User: The target is a transmembrane protein, or possibly one domain of it.

Target sequence: MRAITYQPEFNIVVFSFLLHFVWEFVQAPTYAGMIEMNHWDGIKLCMSATFGDVGFALVAFGLTSLAARTRQWFLRPAAWQYLMYLGIGIGLTVGFEYYYTQVSLRWTYSELMPLVPPFGTGLSPLLQWLVVPTVVLWITRRQIVGIKVKETEQ

Starting binder: MIKIIKILIKIVKIVIKILKKEMKKVKKEKEKIKKEKNKEKEKEFEKLEKELNEMKVIVIILKAILKFLKEVLKNLKNYEKYEKEEEQ

Backbone model:
């Protein structure tokens, strides 16, 4: 009876999508042109960005799971596992933001976006990749433990 | 963590409500163009129909997510009961 809702990757996808979308939507004023955009077009852009965020979250989780040699490391994470998980996500985001803001110039930050040296990465996506993956991991752990408790009582 | 899930449930419900309101606006504008029988606006009619269909799909997905979040809330309450019993 291992339903899809018990799988760590499924929980990470759903929670990452929800929390990253909220962050992407709230941070919109820190990117140029987002406030002036048609509401539906703005929502679609936030969803597109969030889809990429979910991809990064899965890569971070998958690589950490490979290094830990288990898909359940998050139930009792060692410090190196948590730091690797965060580091992969932050590294992917820094590279992604650098390429699209500095090289391809696909989008730009607004005056409201504080910049962080050495690459000029926006503060908002950096905070996003410290906060959101942590919350996603905490909720996923509790969801899966809660499922196990329910099964034991039956 | 229960508070976070409750907030997410509220947000999803609000998004569904907003999307349904926008779908009514798009449907009304689509019917206005149809009644005008203006062939020059036929391209705009097709664009609105596409947008309406995209919103319908998103609402269906959000309703499924809402059902999932309600199940998560139950599991988190089970987790809290387990944690409190261990503390005693």
């Amino acid at each position: 009876m291992r339903a899809i809702t018990y799988q760590p990757e499924f929980n990470i996808v759903v929670f990452s999508f929800l929390l990253h979308f909220v962050w992407e939507f709230v941070q919109a004023p820190t990117y140029a042109g987002m406030i002036e955009m048609n509401h539906w077009d703005g929502i679609k852009l936030c969803m597109s960005a969030t889809f990429g965020d979910v991809g990064f979250a899965l890569v971070a989780f998958g690589l950490t799971s490979l290094a830990a040699r288990t898909r359940q490391w998050f139930l009792r994470p060692a410090a190196w596992q948590y730091l690797m998980y965060l580091g992969i996500g932050i590294g992917l985001t820094v590279g992604f933001e650098y390429y699209y803001t500095q090289v391809s110039l696909r989008w730009t930050y607004s005056e409201l976006m504080p910049l962080v040296p050495p690459f000029g990465t926006g503060l908002s996506p950096l905070l996003q990749w410290l906060v959101v993956p942590t919350v996603v991991l905490w909720i996923t752990r509790r969801q899966i433990v809660g499922i196990k408790v329910k099964e034991t009582e039956q | 963590m229960i508070k976070i899930i409750k907030i997410l449930i509220k947000i999803v419900k609000i998004v569904i409500k907003i999307l349904k309101k926008e779908m009514k606006k798009v449907k009304k504008e689509k019917e206005k163009i149809k009644k005008e029988k203006n062939k020059e606006k036929e391209k705009e009619f097709e664009k609105l129909e596409k947008e309406l269909n995209e919103m319908k799909v998103i609402v269906i997905i959000l309703k499924a997510i809402l059902k999932f979040l309600k199940e998560v809330l139950k599991n988190l309450k089970n987790y809290e009961k387990y944690e409190k019993e261990e503390e005693q």

Every structure and binding outcome here is computed, and none is measured.

Say whether changing the binder's leucine 8 to lysine, isoleucine 11 to valine and glutamate 54 to aspartate raises predicted binding.

Model: It doesn't; it lowers it, so the starting binder remains the baseline. In its first helix, Leu8 rests against target Leu18 and Leu19, and Ile11 against target Val22. The variant cannot be placed reliably. A charge on that greasy patch is a plausible cause, though it isn't tested alone.

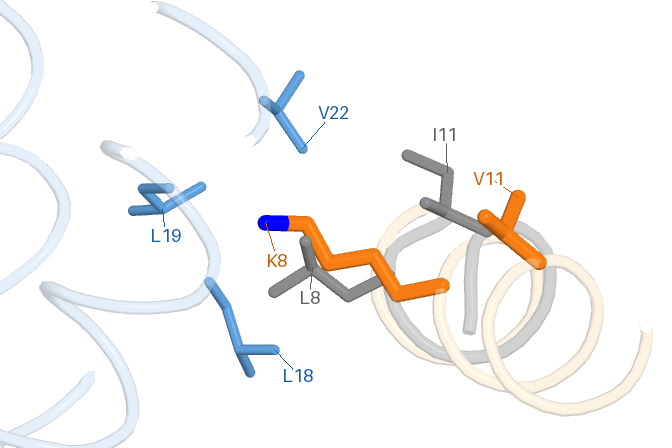
Leucine 8 to lysine and isoleucine 11 to valine, with old side chains gray, new ones orange, and target Leu18, Leu19 and Val22 blue. The close-ups each come from a single predicted structure, whose polar contacts are dashed; only those that persist from model to model count as bonds in the text.

User: Glutamate 51 to alanine, glutamate 54 to alanine and valine 72 to threonine: keep or toss?

Model: Either. Predicted binding is about the same, and the baseline stays. In the binder's second helix, both alanines lose touch with target Trp40. Thr72 retains valine's contacts with target Phe15 and Gln143 and hydrogen-bonds to the latter, so gains and losses may cancel.

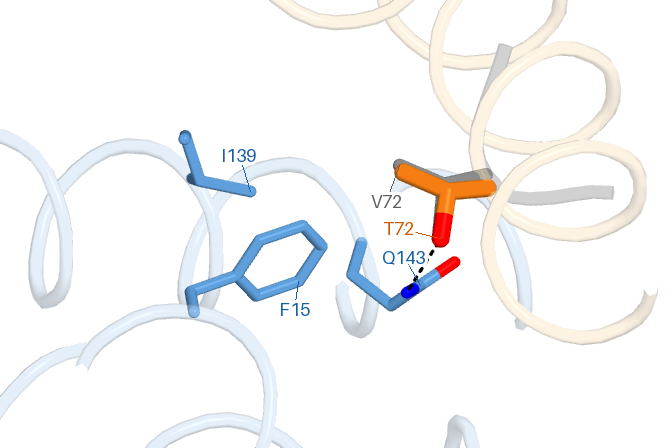
Valine 72 to threonine, beside target Phe15, Ile139 and Gln143.

User: Is the isoleucine 65 to serine variant expected to keep, gain or lose binding?

Model: It is expected to gain, and becomes the baseline. Either side chain meets target Leu18 from the second helix. Binder Ile61 now reaches target Phe17, and binder Glu54 takes over from Glu51 against target Trp40. The smaller residue may let the helix settle differently.

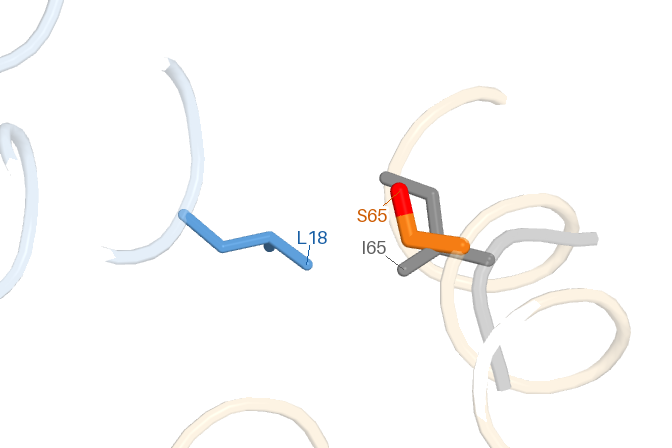
Isoleucine 65 to serine, beside target Leu18.

User: Say whether leucine 19 to phenylalanine, glutamate 22 to leucine and glutamine in place of glutamate 54 raise predicted binding.

Model: They don't; they lower it sharply, leaving no dependable arrangement. In the baseline, binder Leu19 touches target Trp40 and Ile43, Glu54 also meets that tryptophan, and Glu22 grazes target His39. Phenylalanine might crowd the site, but the substitutions can't be separated.

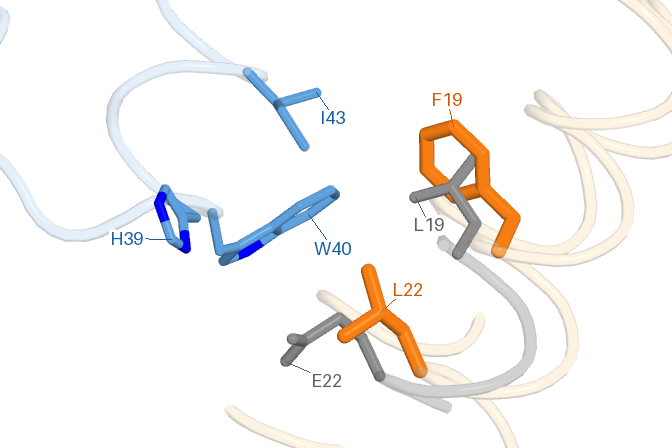
Leucine 19 to phenylalanine and glutamate 22 to leucine, near target His39, Trp40 and Ile43.

User: Isoleucine 18 to glutamate, phenylalanine 68 to tryptophan and leucine 76 to tyrosine: keep or toss?

Model: Toss; predicted binding worsens greatly, and the binder's placement is uncertain. The baseline's Phe68, on the second helix, nestles among target Thr5, Phe10, Val14 and Phe15, while its Ile18 meets target His39 and its Leu76 target Arg142. Tryptophan may be too bulky, or the new charge unwelcome.

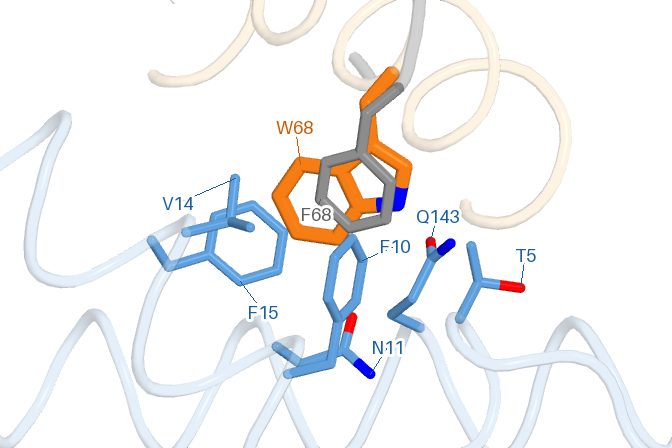
Phenylalanine 68 to tryptophan, among target Thr5, Phe10, Val14 and Phe15.

User: With valine 12 to alanine and phenylalanine 68 to valine, is binding expected to hold, rise or fall?

Model: It is expected to fall steeply, with no trustworthy complex. Binder Val12 only brushes target Leu18, so removing the ring that lies against target Phe10 and Phe15 seems the likelier cause.

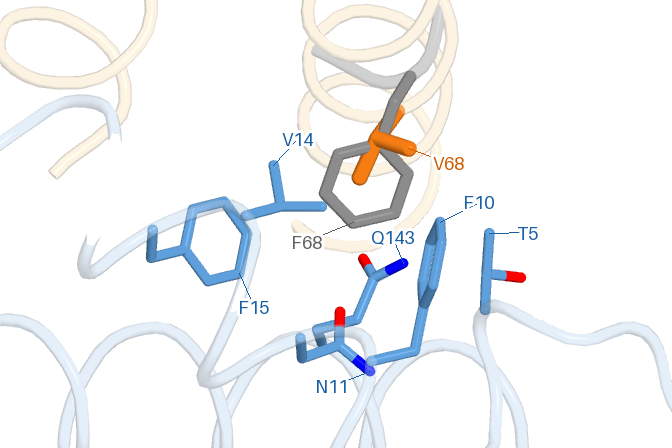
Phenylalanine 68 to valine, among target Thr5, Phe10, Val14 and Phe15.

User: Say whether glutamate 51 to aspartate and asparagine 78 to valine raise predicted binding.

Model: They do, and both second-helix substitutions join the baseline. Where Glu51 skims target Trp40, the shorter Asp51 presses against it, hydrogen-bonds to it and forms a salt bridge with target Lys44. Val78 sits more snugly than asparagine on target Gly146 and Val149. Either could explain the gain.

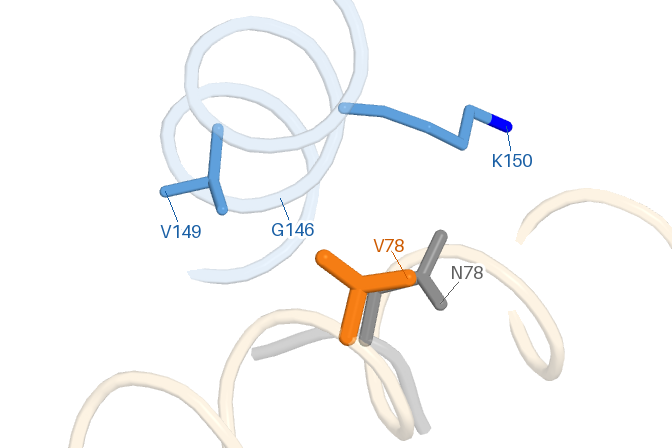
Asparagine 78 to valine, near target Gly146, Val149 and Lys150.

User: Isoleucine 5 to phenylalanine, leucine 76 to tyrosine and valine 78 to isoleucine: keep or toss?

Model: Keep; predicted binding improves, and all three carry forward. On the first helix, Ile5 meets only target Ile139, whereas Phe5 also spans target Leu19, Val135 and Trp138. Binder positions 76 and 78 loosen from target Arg142 and Val149, and Asp51 loses its salt bridge. The ring's hydrophobic reach may outweigh those losses.

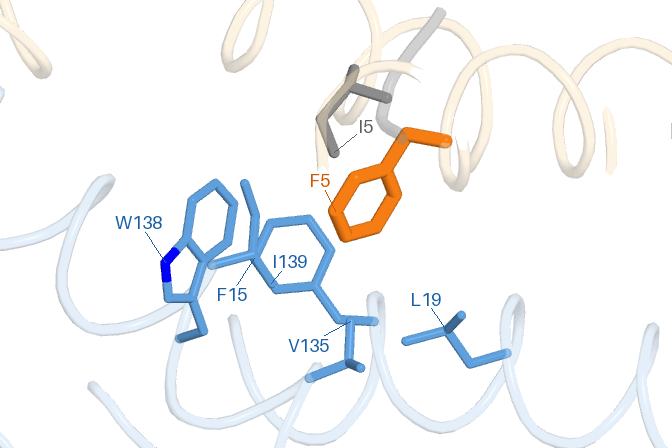
Isoleucine 5 to phenylalanine, among target Leu19, Val135, Trp138 and Ile139.

User: Is a variant with leucine 69 to tyrosine, leucine 73 to valine and asparagine 75 to histidine expected to keep, gain or lose binding?

Model: A large loss is predicted. Binder Leu69 lies on target Phe15 and Leu18; Tyr69 leaves that phenylalanine and hydrogen-bonds to the target backbone at Val14 and Leu18. Val73 loses a faint contact with target Ile139, while position 75 still grazes target Lys150. Binder Phe5 also changes partners, suggesting that the new bonds come with a disturbed fit.

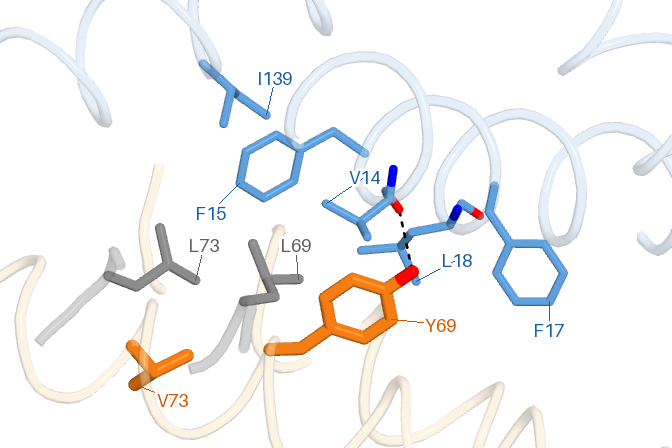
Leucine 69 to tyrosine and leucine 73 to valine, near target Val14, Phe15, Leu18 and Ile139.

User: Say whether valine 15 to phenylalanine, lysine 34 to alanine and glutamine 88 to asparagine raise predicted binding.

Model: They don't; it drops far, and no convincing complex emerges. Binder Val15, on the first helix, fits among target Phe21, Phe25 and Ile43, where a ring may lack room. The other two positions have no lasting target contact in the baseline.

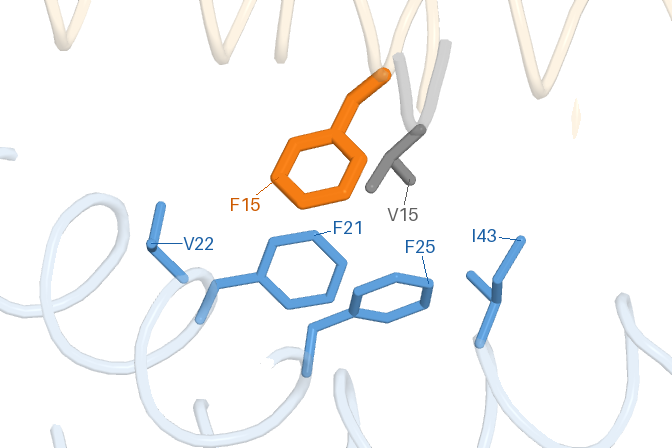
Valine 15 to phenylalanine, among target Phe21, Val22, Phe25 and Ile43.

User: Isoleucine 4 to leucine, phenylalanine 68 to tyrosine and tyrosine 76 to leucine: keep or toss?

Model: Keep; modelled binding improves, making this the baseline. Tyr68 preserves the ring's contacts and adds hydrogen bonds to target Asn11 and Gln143, whose amides suit a hydroxyl. Leu4 newly reaches target Val135, and Leu76 settles on target Trp138 and Arg142, where tyrosine only skims the arginine. All three may contribute.

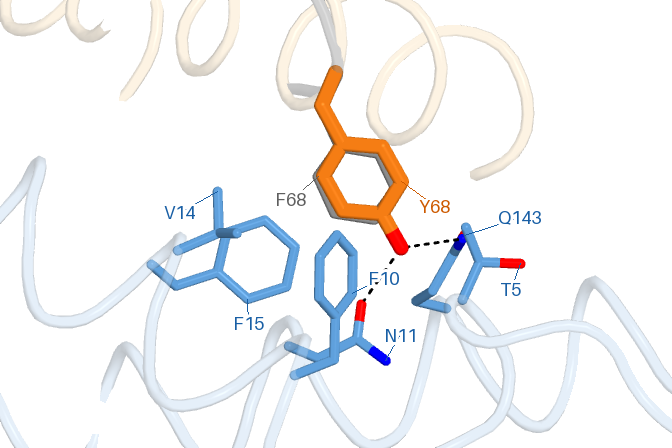
Phenylalanine 68 to tyrosine, among target Phe10, Asn11, Phe15 and Gln143.

User: With phenylalanine 5 to valine, lysine 37 to glycine and isoleucine 78 to valine, is binding expected to hold, rise or fall?

Model: It is expected to fall heavily. Val5 loses the ring's whole patch on target Leu19, Val135, Trp138 and Ile139, probably outweighing Val78's closer fit around target Val149. Binder position 37 has no steady contact either way, though glycine could slacken its loop.

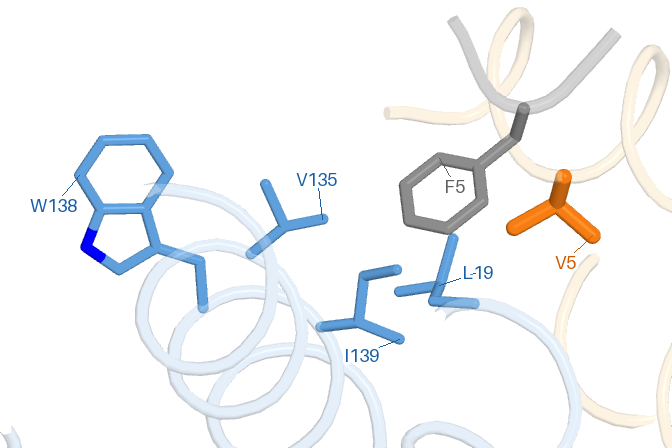
Phenylalanine 5 to valine, near target Leu19, Val135, Trp138 and Ile139.

User: Say whether glutamate 22 to proline raises predicted binding.

Model: It doesn't; it lowers it severely. Locally, only a glancing contact with target His39 disappears, but the binder's distant Phe5 comes off target Leu19, Val135 and Trp138. Proline lacks the backbone hydrogen a helix relies on, so it probably distorts the first helix.

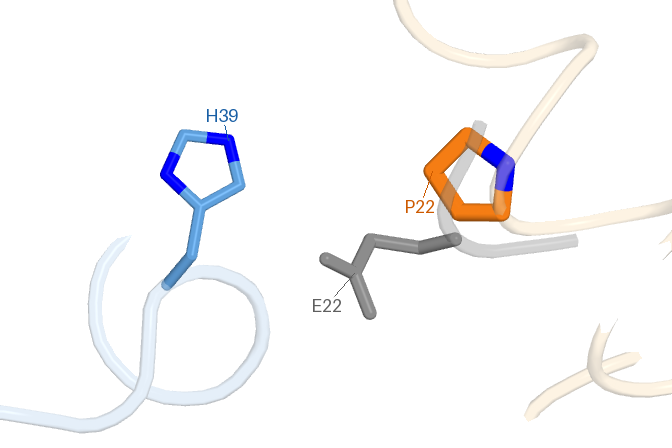
Glutamate 22 to proline, near target His39.

User: Valine 12 to asparagine, valine 15 to isoleucine and tyrosine 68 to lysine: keep or toss?

Model: Toss; computed binding is far worse. Lys68 lies along target Val14, Phe15 and Leu18, but lacks tyrosine's hydrogen bonds and its contacts with target Thr5 and Phe10. Ile15 loses target Ile43, and Asn12 loses light contact with target Leu18 and Val22. The missing ring is a likely contributor.

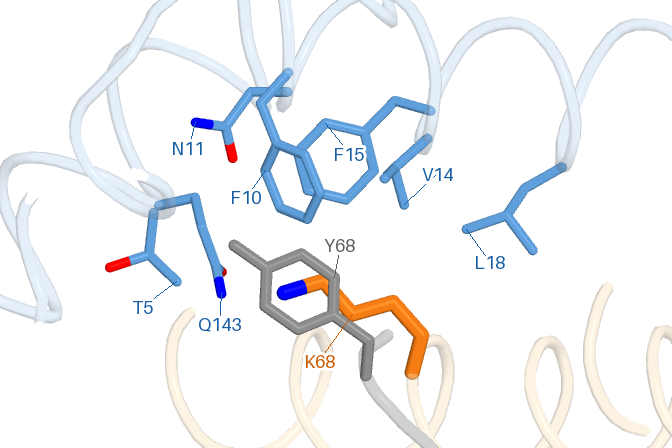
Tyrosine 68 to lysine, among target Phe10, Asn11, Phe15, Leu18 and Gln143.

User: Is a variant with leucine 8 to isoleucine, isoleucine 11 to valine and leucine 76 to glycine expected to keep, gain or lose binding?

Model: It is expected to keep it, and the baseline stands. Ile8 gives up target Leu18 but holds target Leu19 and Val22, and Val11 still meets that valine. Gly76 leaves target Trp138 and scarcely reaches Arg142; the contacts don't explain why this is tolerated. Since Val11 is accepted here, it looks less responsible for the earlier loss alongside Lys8.

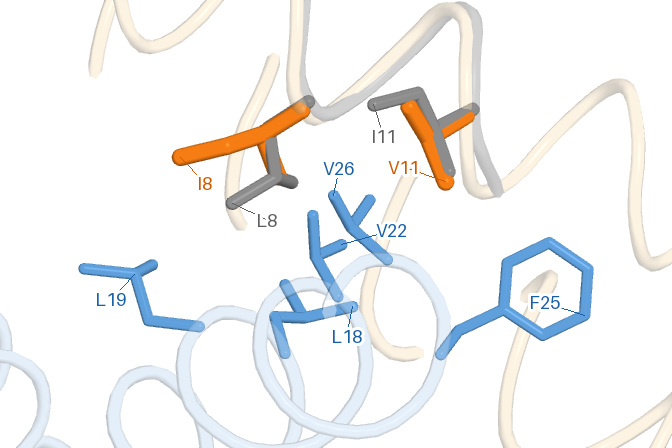
Leucine 8 to isoleucine and isoleucine 11 to valine, near target Leu18, Leu19 and Val22.

User: Which design comes out best?

Model: The current baseline, predicted to bind far better than the start, with a confidently modelled interface. It carries Leu4, Phe5, Asp51, Ser65, Tyr68 and Ile78.

Its sequence: MIKLFKILIKIVKIVIKILKKEMKKVKKEKEKIKKEKNKEKEKEFEKLEKDLNEMKVIVIILKASLKYLKEVLKNLKIYEKYEKEEEQ

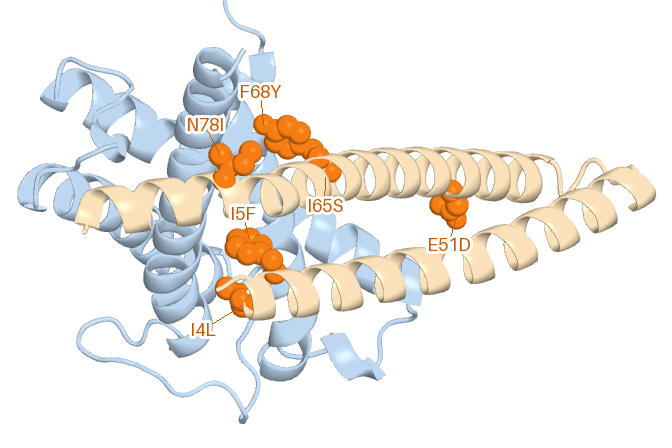
The whole complex, with the target pale blue, the binder pale orange and side chains that differ from the start as orange spheres.

User: What does this target want from a binder?

Model: The predictions favor two helices with a largely hydrophobic face and two apparent aromatic anchors. One is phenylalanine at binder position 5, against target Leu19, Val135, Trp138 and Ile139. The other is tyrosine at 68, against target Phe10 and Phe15 and hydrogen-bonded to Asn11 and Gln143.

Around these, they favor aliphatic side chains at binder positions 8, 11, 15, 18, 19 and 69, a small serine at 65, and possibly aspartate at 51 beside target Trp40.

They disfavor proline at binder position 22. Judging only from combined substitutions, they also disfavor charges at 8 or 18, rings at 15, 19 or 69, valine at either anchor, and tryptophan or lysine at 68.